Designing a minibinder for a DUF2080 family protein

This site asks a binder to cover greasy and aromatic side chains while accommodating the charged and polar groups interspersed among them. It spans helices and loops of a DUF2080 family transposase-associated protein from an unclassified Methanosphaera. All structures and binding outcomes here are computed predictions, and experiments might show something different.

Target sequence: MRRRKRKQEKLPLTDFKLNISDDIMEDLRKRIDHLTGVKEVVEQEDRIVYTTRNMPFVTLIPQDDCISVVCELPYDRILDMSRKCEVQPYATEDKVDIVTYKVKTKFDLQYAVSIVQQSFIYRSRLKL

Starting binder, 92 residues: GKRIYLGTYILEDENGEKYPHITVMIADEDEDPDEVKEELEEISKERLEEFIEALKEELGEDSEVKVHDFKVYVFDEEDDAPDIQEYVLENQ

Here is the predicted structure of the unmutated complex.
């Protein structure tokens, strides 16, 4: 058996085919899971939702070539100085913005963690 | 109650593009704020080196990256979610 054939075979991935996203996805999940009082909920086998105080604050959607990090909150509650996030104003049923950041690289991972932590603050301290 | 500590570094590239590096800690009101801020800065510095390395991989290893001084914003548990842009921009 030649070693090159085994090196060229795709690694076992759950439900998507991103060569580097598996490591990035795992690190992203670990960093979100370390936030105080966060719970992970897997939905429909194709996305992961994180909640705090039973309120969703981020959804991870693995895609073919990236991970979409989706947060629902007013965009002015996120510090995104270079405008790297995609924003859909008033797009939810409750008329809150949808803020999306697509993660492909290690830089994207670091930037996304900062976005996620800010969404976490918003939801963890939202008065009901 | 609890306090939320938001630690920020801001990275700036040669074109003036700014990249916030945010770290959050939640601590009891009984904890010494200075001790919490020291721990937050330590954690944030550890991640900052990874952030700078990753940014240089995107921009080119010869790129100059300016790091603005670490700042901490403290919010009480009963406060509404903060307007982070206002806090950061007004205190730069």
């Amino acid at each position: 058996m030649r070693r090159r054939k085994r090196k060229q075979e795709k690694l076992p991935l759950t439900d998507f085919k991103l060569n580097i996203s598996d490591d990035i996805m795992e690190d992203l999940r670990k960093r979100i899971d370390h936030l105080t009082g966060v719970k992970e909920v897997v939905e429909q086998e194709d996305r992961i939702v994180y909640t705090t105080r039973n309120m969703p604050f981020v959804t991870l959607i693995p895609q073919d070539d990236c991970i979409s990090v989706v947060c629902e909150l007013p965009y002015d509650r996120i510090l995104d100085m270079s405008r790297k996030c995609e924003v859909q104003p008033y797009a939810t049923e409750d008329k809150v913005d949808i803020v999306t950041y697509k993660v492909k690289t290690k830089f994207d991972l670091q930037y996304a963690v900062s976005i996620v932590q800010q969404s976490f603050i918003y939801r963890s301290r939202l008065k009901l | 109650g609890k306090r939320i500590y938001l630690g920020t570094y801001i990275l700036e590239d040669e074109n003036g593009e700014k990249y916030p590096h945010i770290t959050v800690m939640i601590a009891d009101e009984d904890e010494d704020p200075d001790e919490v801020k020291e721990e937050l800065e330590e954690i944030s510095k550890e991640r900052l080196e990874e952030f700078i390395e990753a940014l240089k991989e995107e921009l080119g290893e010869d790129s100059e990256v300016k790091v603005h001084d670490f700042k901490v914003y403290v919010f009480d548990e009963e406060d509404d979610a903060p307007d982070i842009q206002e806090y950061v921009l007004e205190n730069q």

Each variant is made from the best design so far, called the parent, and compared with it. Substitutions are always in the binder.

1. Q: Binder I4, in the first strand, rests against target I121 and R125. Is the binder predicted to bind better with I4->L? A: Yes, better, and this becomes the parent. L4 keeps only the I121 contact, while binder I84 also reaches I121 and binder E50 forms a salt bridge with target R31. Leucine's different branching may let the surrounding interface settle more favorably.

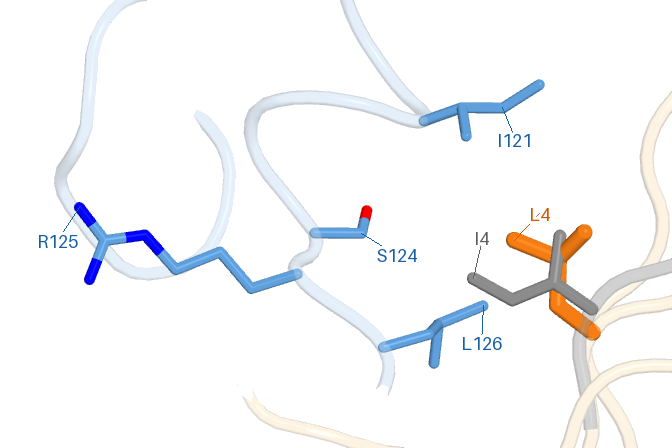
I4->L near target I121, R125 and L126, with the old side chain gray, the new one orange and target residues blue. Each close-up shows one of several predicted models, with close polar atoms joined by dashes; only those that persist from model to model count as bonds in the text.

2. Q: Binder I22, in the second strand, lies against target Q118, and binder loop residue D80 grazes target R125 and K127. Tell me plainly whether I22->K + D80->N helps or harms predicted binding. A: It harms it greatly, and the parent stays. No reliable bound arrangement emerges, so new contacts cannot be read. Burying lysine's charge is a plausible cause, though the two substitutions are not separated.

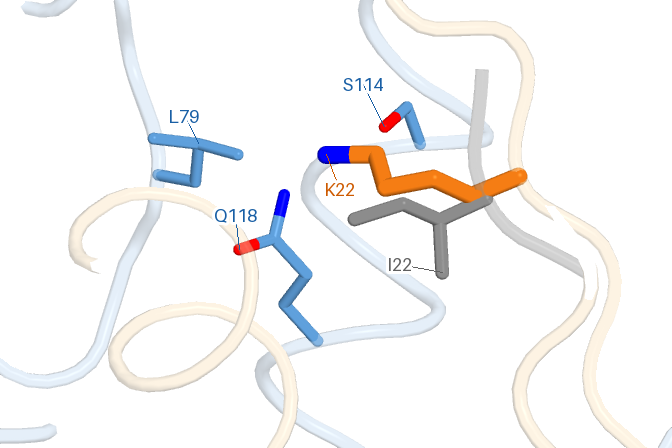
I22->K laid onto the parent's pose, with target L79, S114 and Q118.

3. Q: Binder R47, in the first helix, presses against target R31, another positive side chain. Does R47->N help or hurt? A: It helps predicted binding and is carried forward. N47 only brushes target R31 and Q110, and binder H21 and I22 gain hydrogen bonds to target Q110 and Q117, respectively. Relief of charge repulsion probably outweighs the contacts given up.

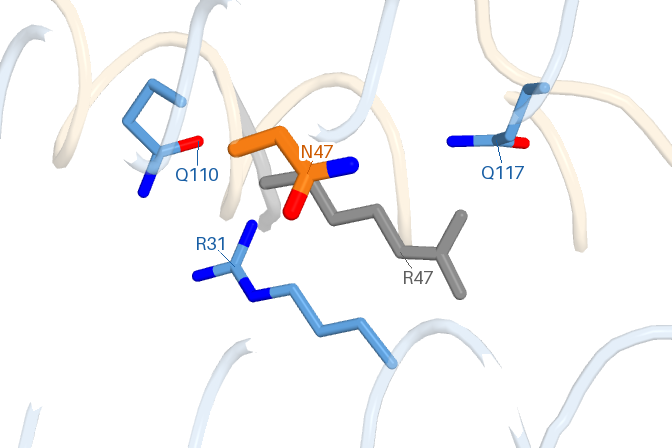
R47->N beside target R31, Q110 and Q117.

4. Q: Binder H21, in the second strand, hydrogen-bonds to the backbone of target Q110 and touches target S114. Is binding expected to improve with H21->F? A: No, it is predicted to be far worse, so the parent stays. F21 makes only glancing contact with target R31, Q110 and S114. Binder E50 loses its salt bridge, and binder I22 its backbone bond to target Q117. A larger, wholly nonpolar ring may fit poorly in these polar surroundings and disturb its neighbors.

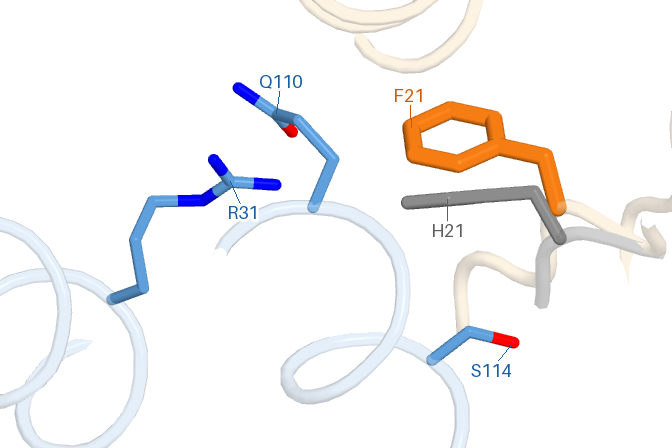
H21->F among target R31, Q110 and S114.

5. Q: Binder L6, in the first strand, hardly reaches target I121, and binder loop residue D83 skims target D76. Tell me plainly whether L6->I + D83->N helps or harms. A: It helps predicted binding, and both substitutions enter the parent. I6 now sits against target I121 and N83 against target R77, while binder Q85 gains contact with target D76 and I78. Closer hydrophobic packing, removal of an acid near another acid, or both could be responsible.

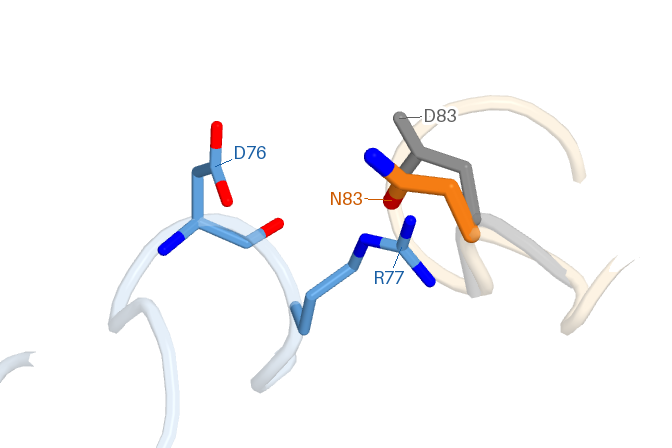
D83->N next to target D76 and R77.

6. Q: Binder I43, in the first helix, has no lasting contact with the target. Does I43->E help or hurt? A: Neither, as modelled, and the parent is unchanged. E43 touches and hydrogen-bonds to target H34, but binder H21 loses its contacts with target Q110 and S114. Gains at the rim may be offset by shifts along the second strand.

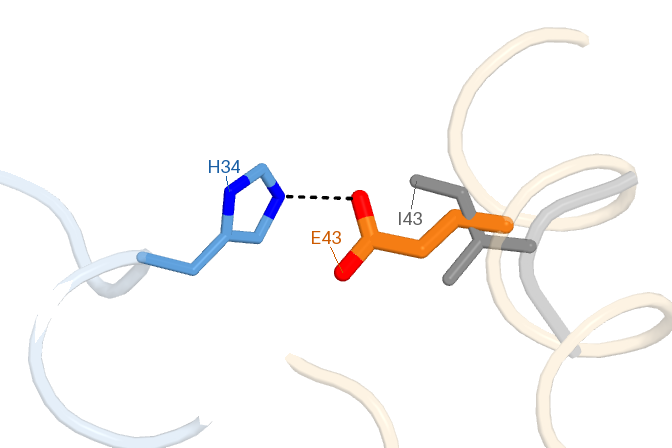
I43->E with target H34.

7. Q: Binder H21 bonds to the backbone of target Q110 and touches target S114. Binder I22 rests on target Q118, its backbone bonding to target S114 and Q117. Is the binder predicted to bind better with H21->T + I22->N? A: No, far worse, and neither is kept. T21 scarcely meets S114, while N22 hydrogen-bonds to S114 and Q117 but leaves Q118. Both variants that make position 22 polar fare badly, suggesting that hydrogen bonds cannot replace its nonpolar packing, although each carries a second substitution.

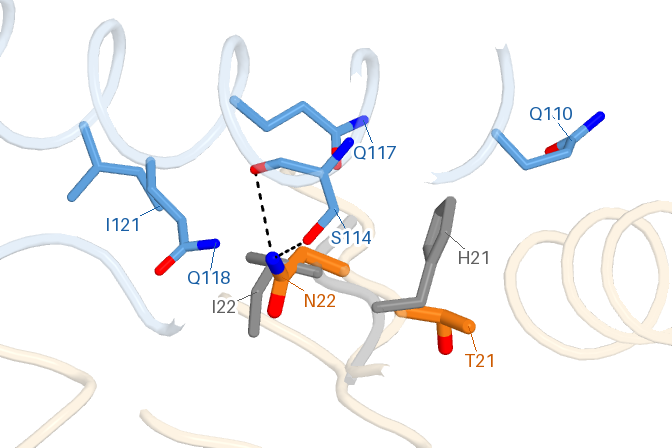
H21->T + I22->N with target Q110, S114, Q117 and Q118.

8. Q: Binder K18, in the second strand, lies along target M81. Tell me plainly whether K18->M helps or harms predicted binding. A: Neither, really, so the parent keeps lysine. M18 still contacts M81, and its backbone bonds to target S82. Lysine's hydrocarbon stem probably already supplies what methionine offers.

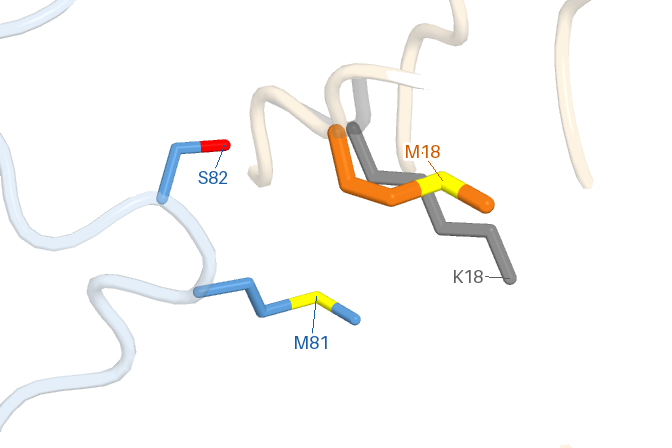
K18->M beside target M81 and S82.

9. Q: In a binder loop, E77 grazes target R125 and the backbone of E78 bonds to target K127. Does E77->D + E78->D help or hurt? A: Neither, by prediction, and the parent stays. D77 forms a salt bridge with R125, while D78 loses the backbone bond and only brushes K127. The changes may cancel, or the salt bridge may be worth little in competition with water.

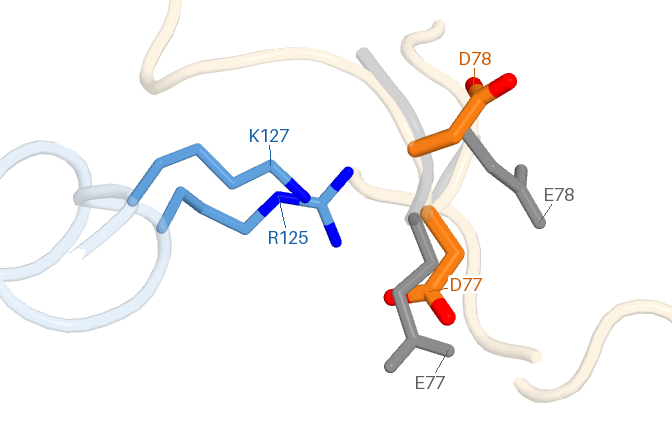
E77->D + E78->D near target R125 and K127.

10. Q: Binder Q85, in the second helix, touches target D76, I78 and L79 and bonds to the backbones of the first two. Is binding expected to improve with Q85->T? A: No, it is predicted to be about the same, and the variant is set aside. T85 contacts only L79 and bonds to its backbone, while binder D80 and A81 gain bonds to target K127 and R125. One set of contacts seems to stand in for another.

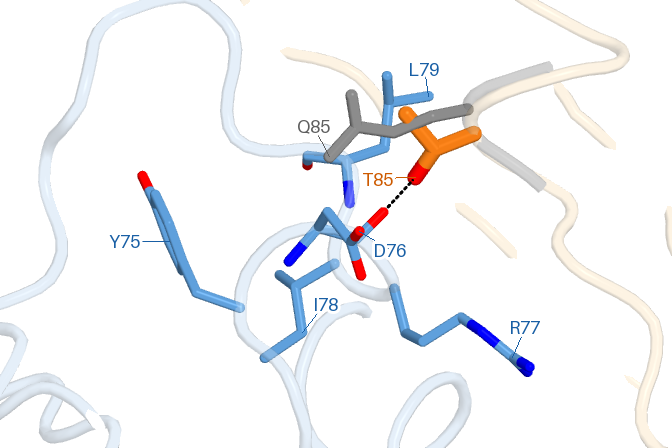
Q85->T with target D76, I78 and L79.

11. Q: Binder K18 leans on target M81 in the parent. Tell me plainly whether K18->R helps or harms. A: Neither, really, in predicted binding, and lysine remains. R18 touches M81 and makes a backbone bond to target S82, just as methionine does. A long side chain appears sufficient here, charged or not.

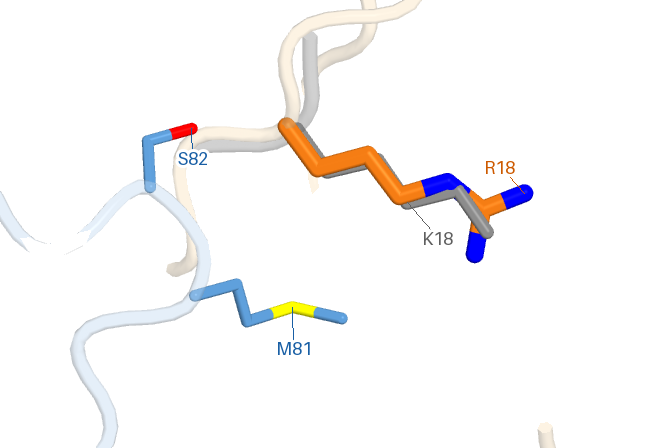
K18->R beside target M81 and S82.

12. Q: Binder H21 engages target Q110 and S114, and binder Q85 engages target D76, I78 and L79. Does H21->S + Q85->K help or hurt? A: It helps predicted binding, giving a new parent. S21 has no persistent target contact, and K85 touches only L79. The backbone of binder P20 gains a bond to S114, and binder N47 bonds to target R31, while binder I22 loses its backbone bonds but settles against target Q117. These contacts do not clearly explain the gain. A small serine might let the strand reseat, or lysine might suit the nearby acidic target D76, but neither substitution is tested alone.

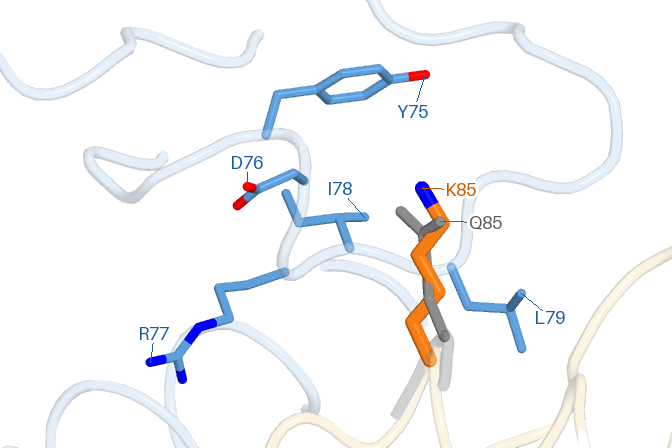
Q85->K with target D76, I78 and L79.

13. Q: Binder V24, in the second strand, touches target Q117, F120 and I121, with a backbone bond to Q117. Is the binder predicted to bind better with V24->A? A: No, about the same, so valine stays. A24 keeps the backbone bond and still reaches F120 and I121. Those contacts may matter more than valine's extra bulk.

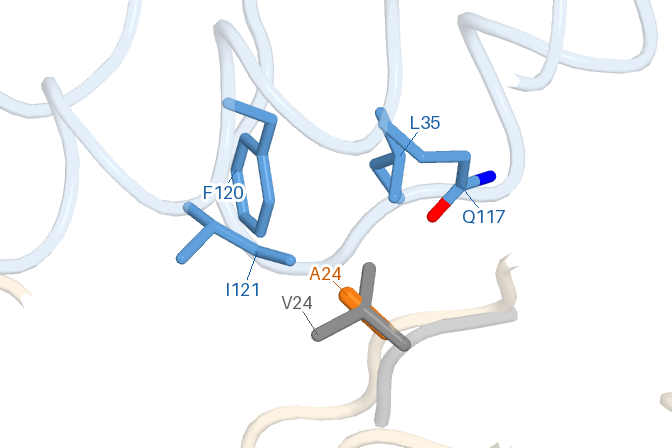
V24->A among target Q117, F120 and I121.

14. Q: Binder I43 still lacks a stable target contact in the present parent. Tell me plainly whether I43->E helps or harms in this setting. A: Neither, really, as computed, and it is not adopted. E43 again touches and bonds to target H34, while binder D76 loses a backbone bond to target R125. The new bond may only repay the cost of taking water from glutamate.

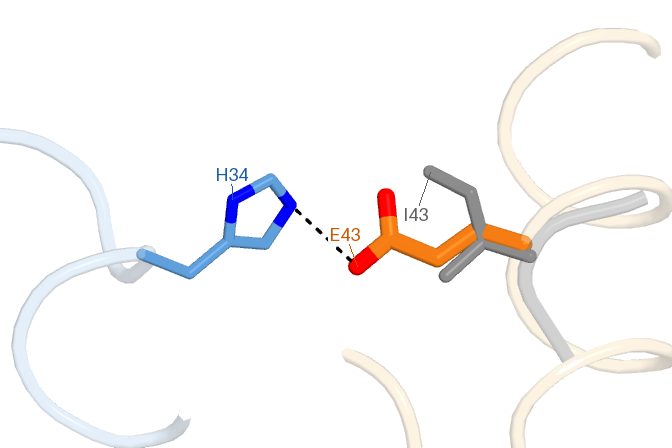
I43->E beside target H34.

15. Q: Binder loop residue E78 bonds through its backbone to target K127. Does E78->D alone help or hurt? A: Neither, by prediction, and the parent stands. D78 keeps that bond. Shortening the side chain probably matters little because the charge is conserved and the contact uses the main chain.

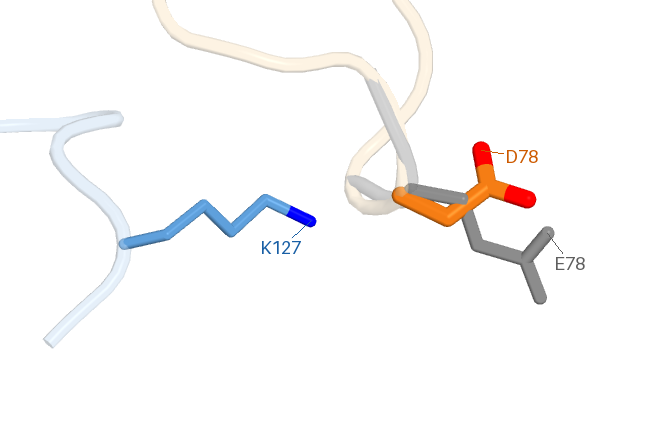
E78->D with target K127.

16. Q: Binder K2, in the first strand, bonds through its backbone to target R125, and binder V24 meets target Q117, F120 and I121. Is binding expected to improve with K2->E + V24->A? A: No, the prediction is about the same, and neither is kept. Both positions retain their backbone bonds, and A24 still touches F120 and I121. E2 forms no salt bridge with R125. Since V24->A alone is neutral, the charge at position 2 seems unimportant.

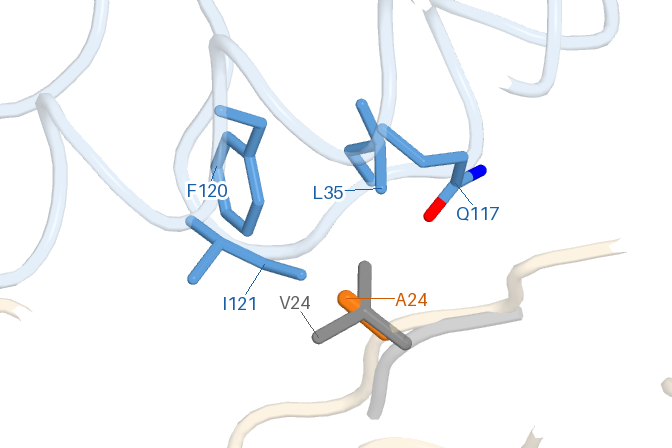
V24->A near target L35, Q117, F120 and I121.

The best design overall is variant 12, carrying I4->L + L6->I + H21->S + R47->N + D83->N + Q85->K. It is predicted to bind far better than the start, and its interface is modelled with confidence.

Final sequence: GKRLYIGTYILEDENGEKYPSITVMIADEDEDPDEVKEELEEISKENLEEFIEALKEELGEDSEVKVHDFKVYVFDEEDDAPNIKEYVLENQ

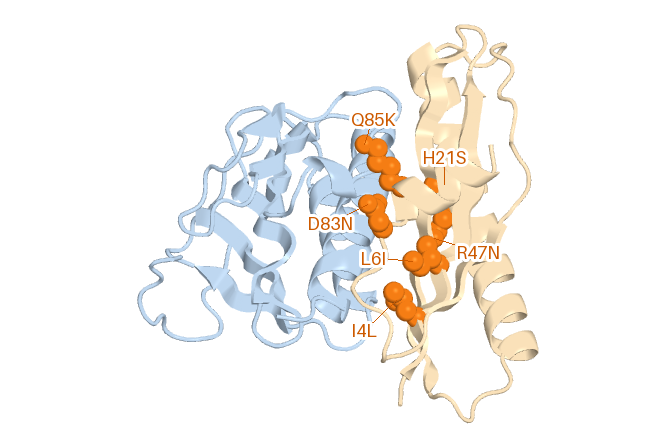
The whole final complex, with the target pale blue, the binder pale orange and side chains that differ from the start as orange spheres.

The predictions favor a binder that covers this target's hydrophobic patches with nonpolar side chains. Binder L4, I6, V24 and P82 gather around target I121, and binder I26 meets target F120. Binder Y19, F51, A54 and L55 cover target F107, while binder I10, P20, V88 and L89 cover target L79 or M81. Most of these roles rest on the modelled structure alone. Among the positions varied, leucine is favored over isoleucine at 4, isoleucine appears worth keeping at 22, and alanine suffices at 24.

At polar binder positions, the predictions favor neutral asparagine at 47 facing target R31, which also pairs with binder E50. Binder N83 is favored together with I6, and S21 together with K85. Position 18 accepts several long side chains, and positions 2 and 78 make their contacts through the backbone.

The predictions argue against a like charge beside target R31, a bulky nonpolar ring at binder position 21 and, less certainly, a polar or charged side chain at 22. An extra hydrogen bond or salt bridge at the rim brings no clear predicted gain in the variants at binder positions 43 and 77.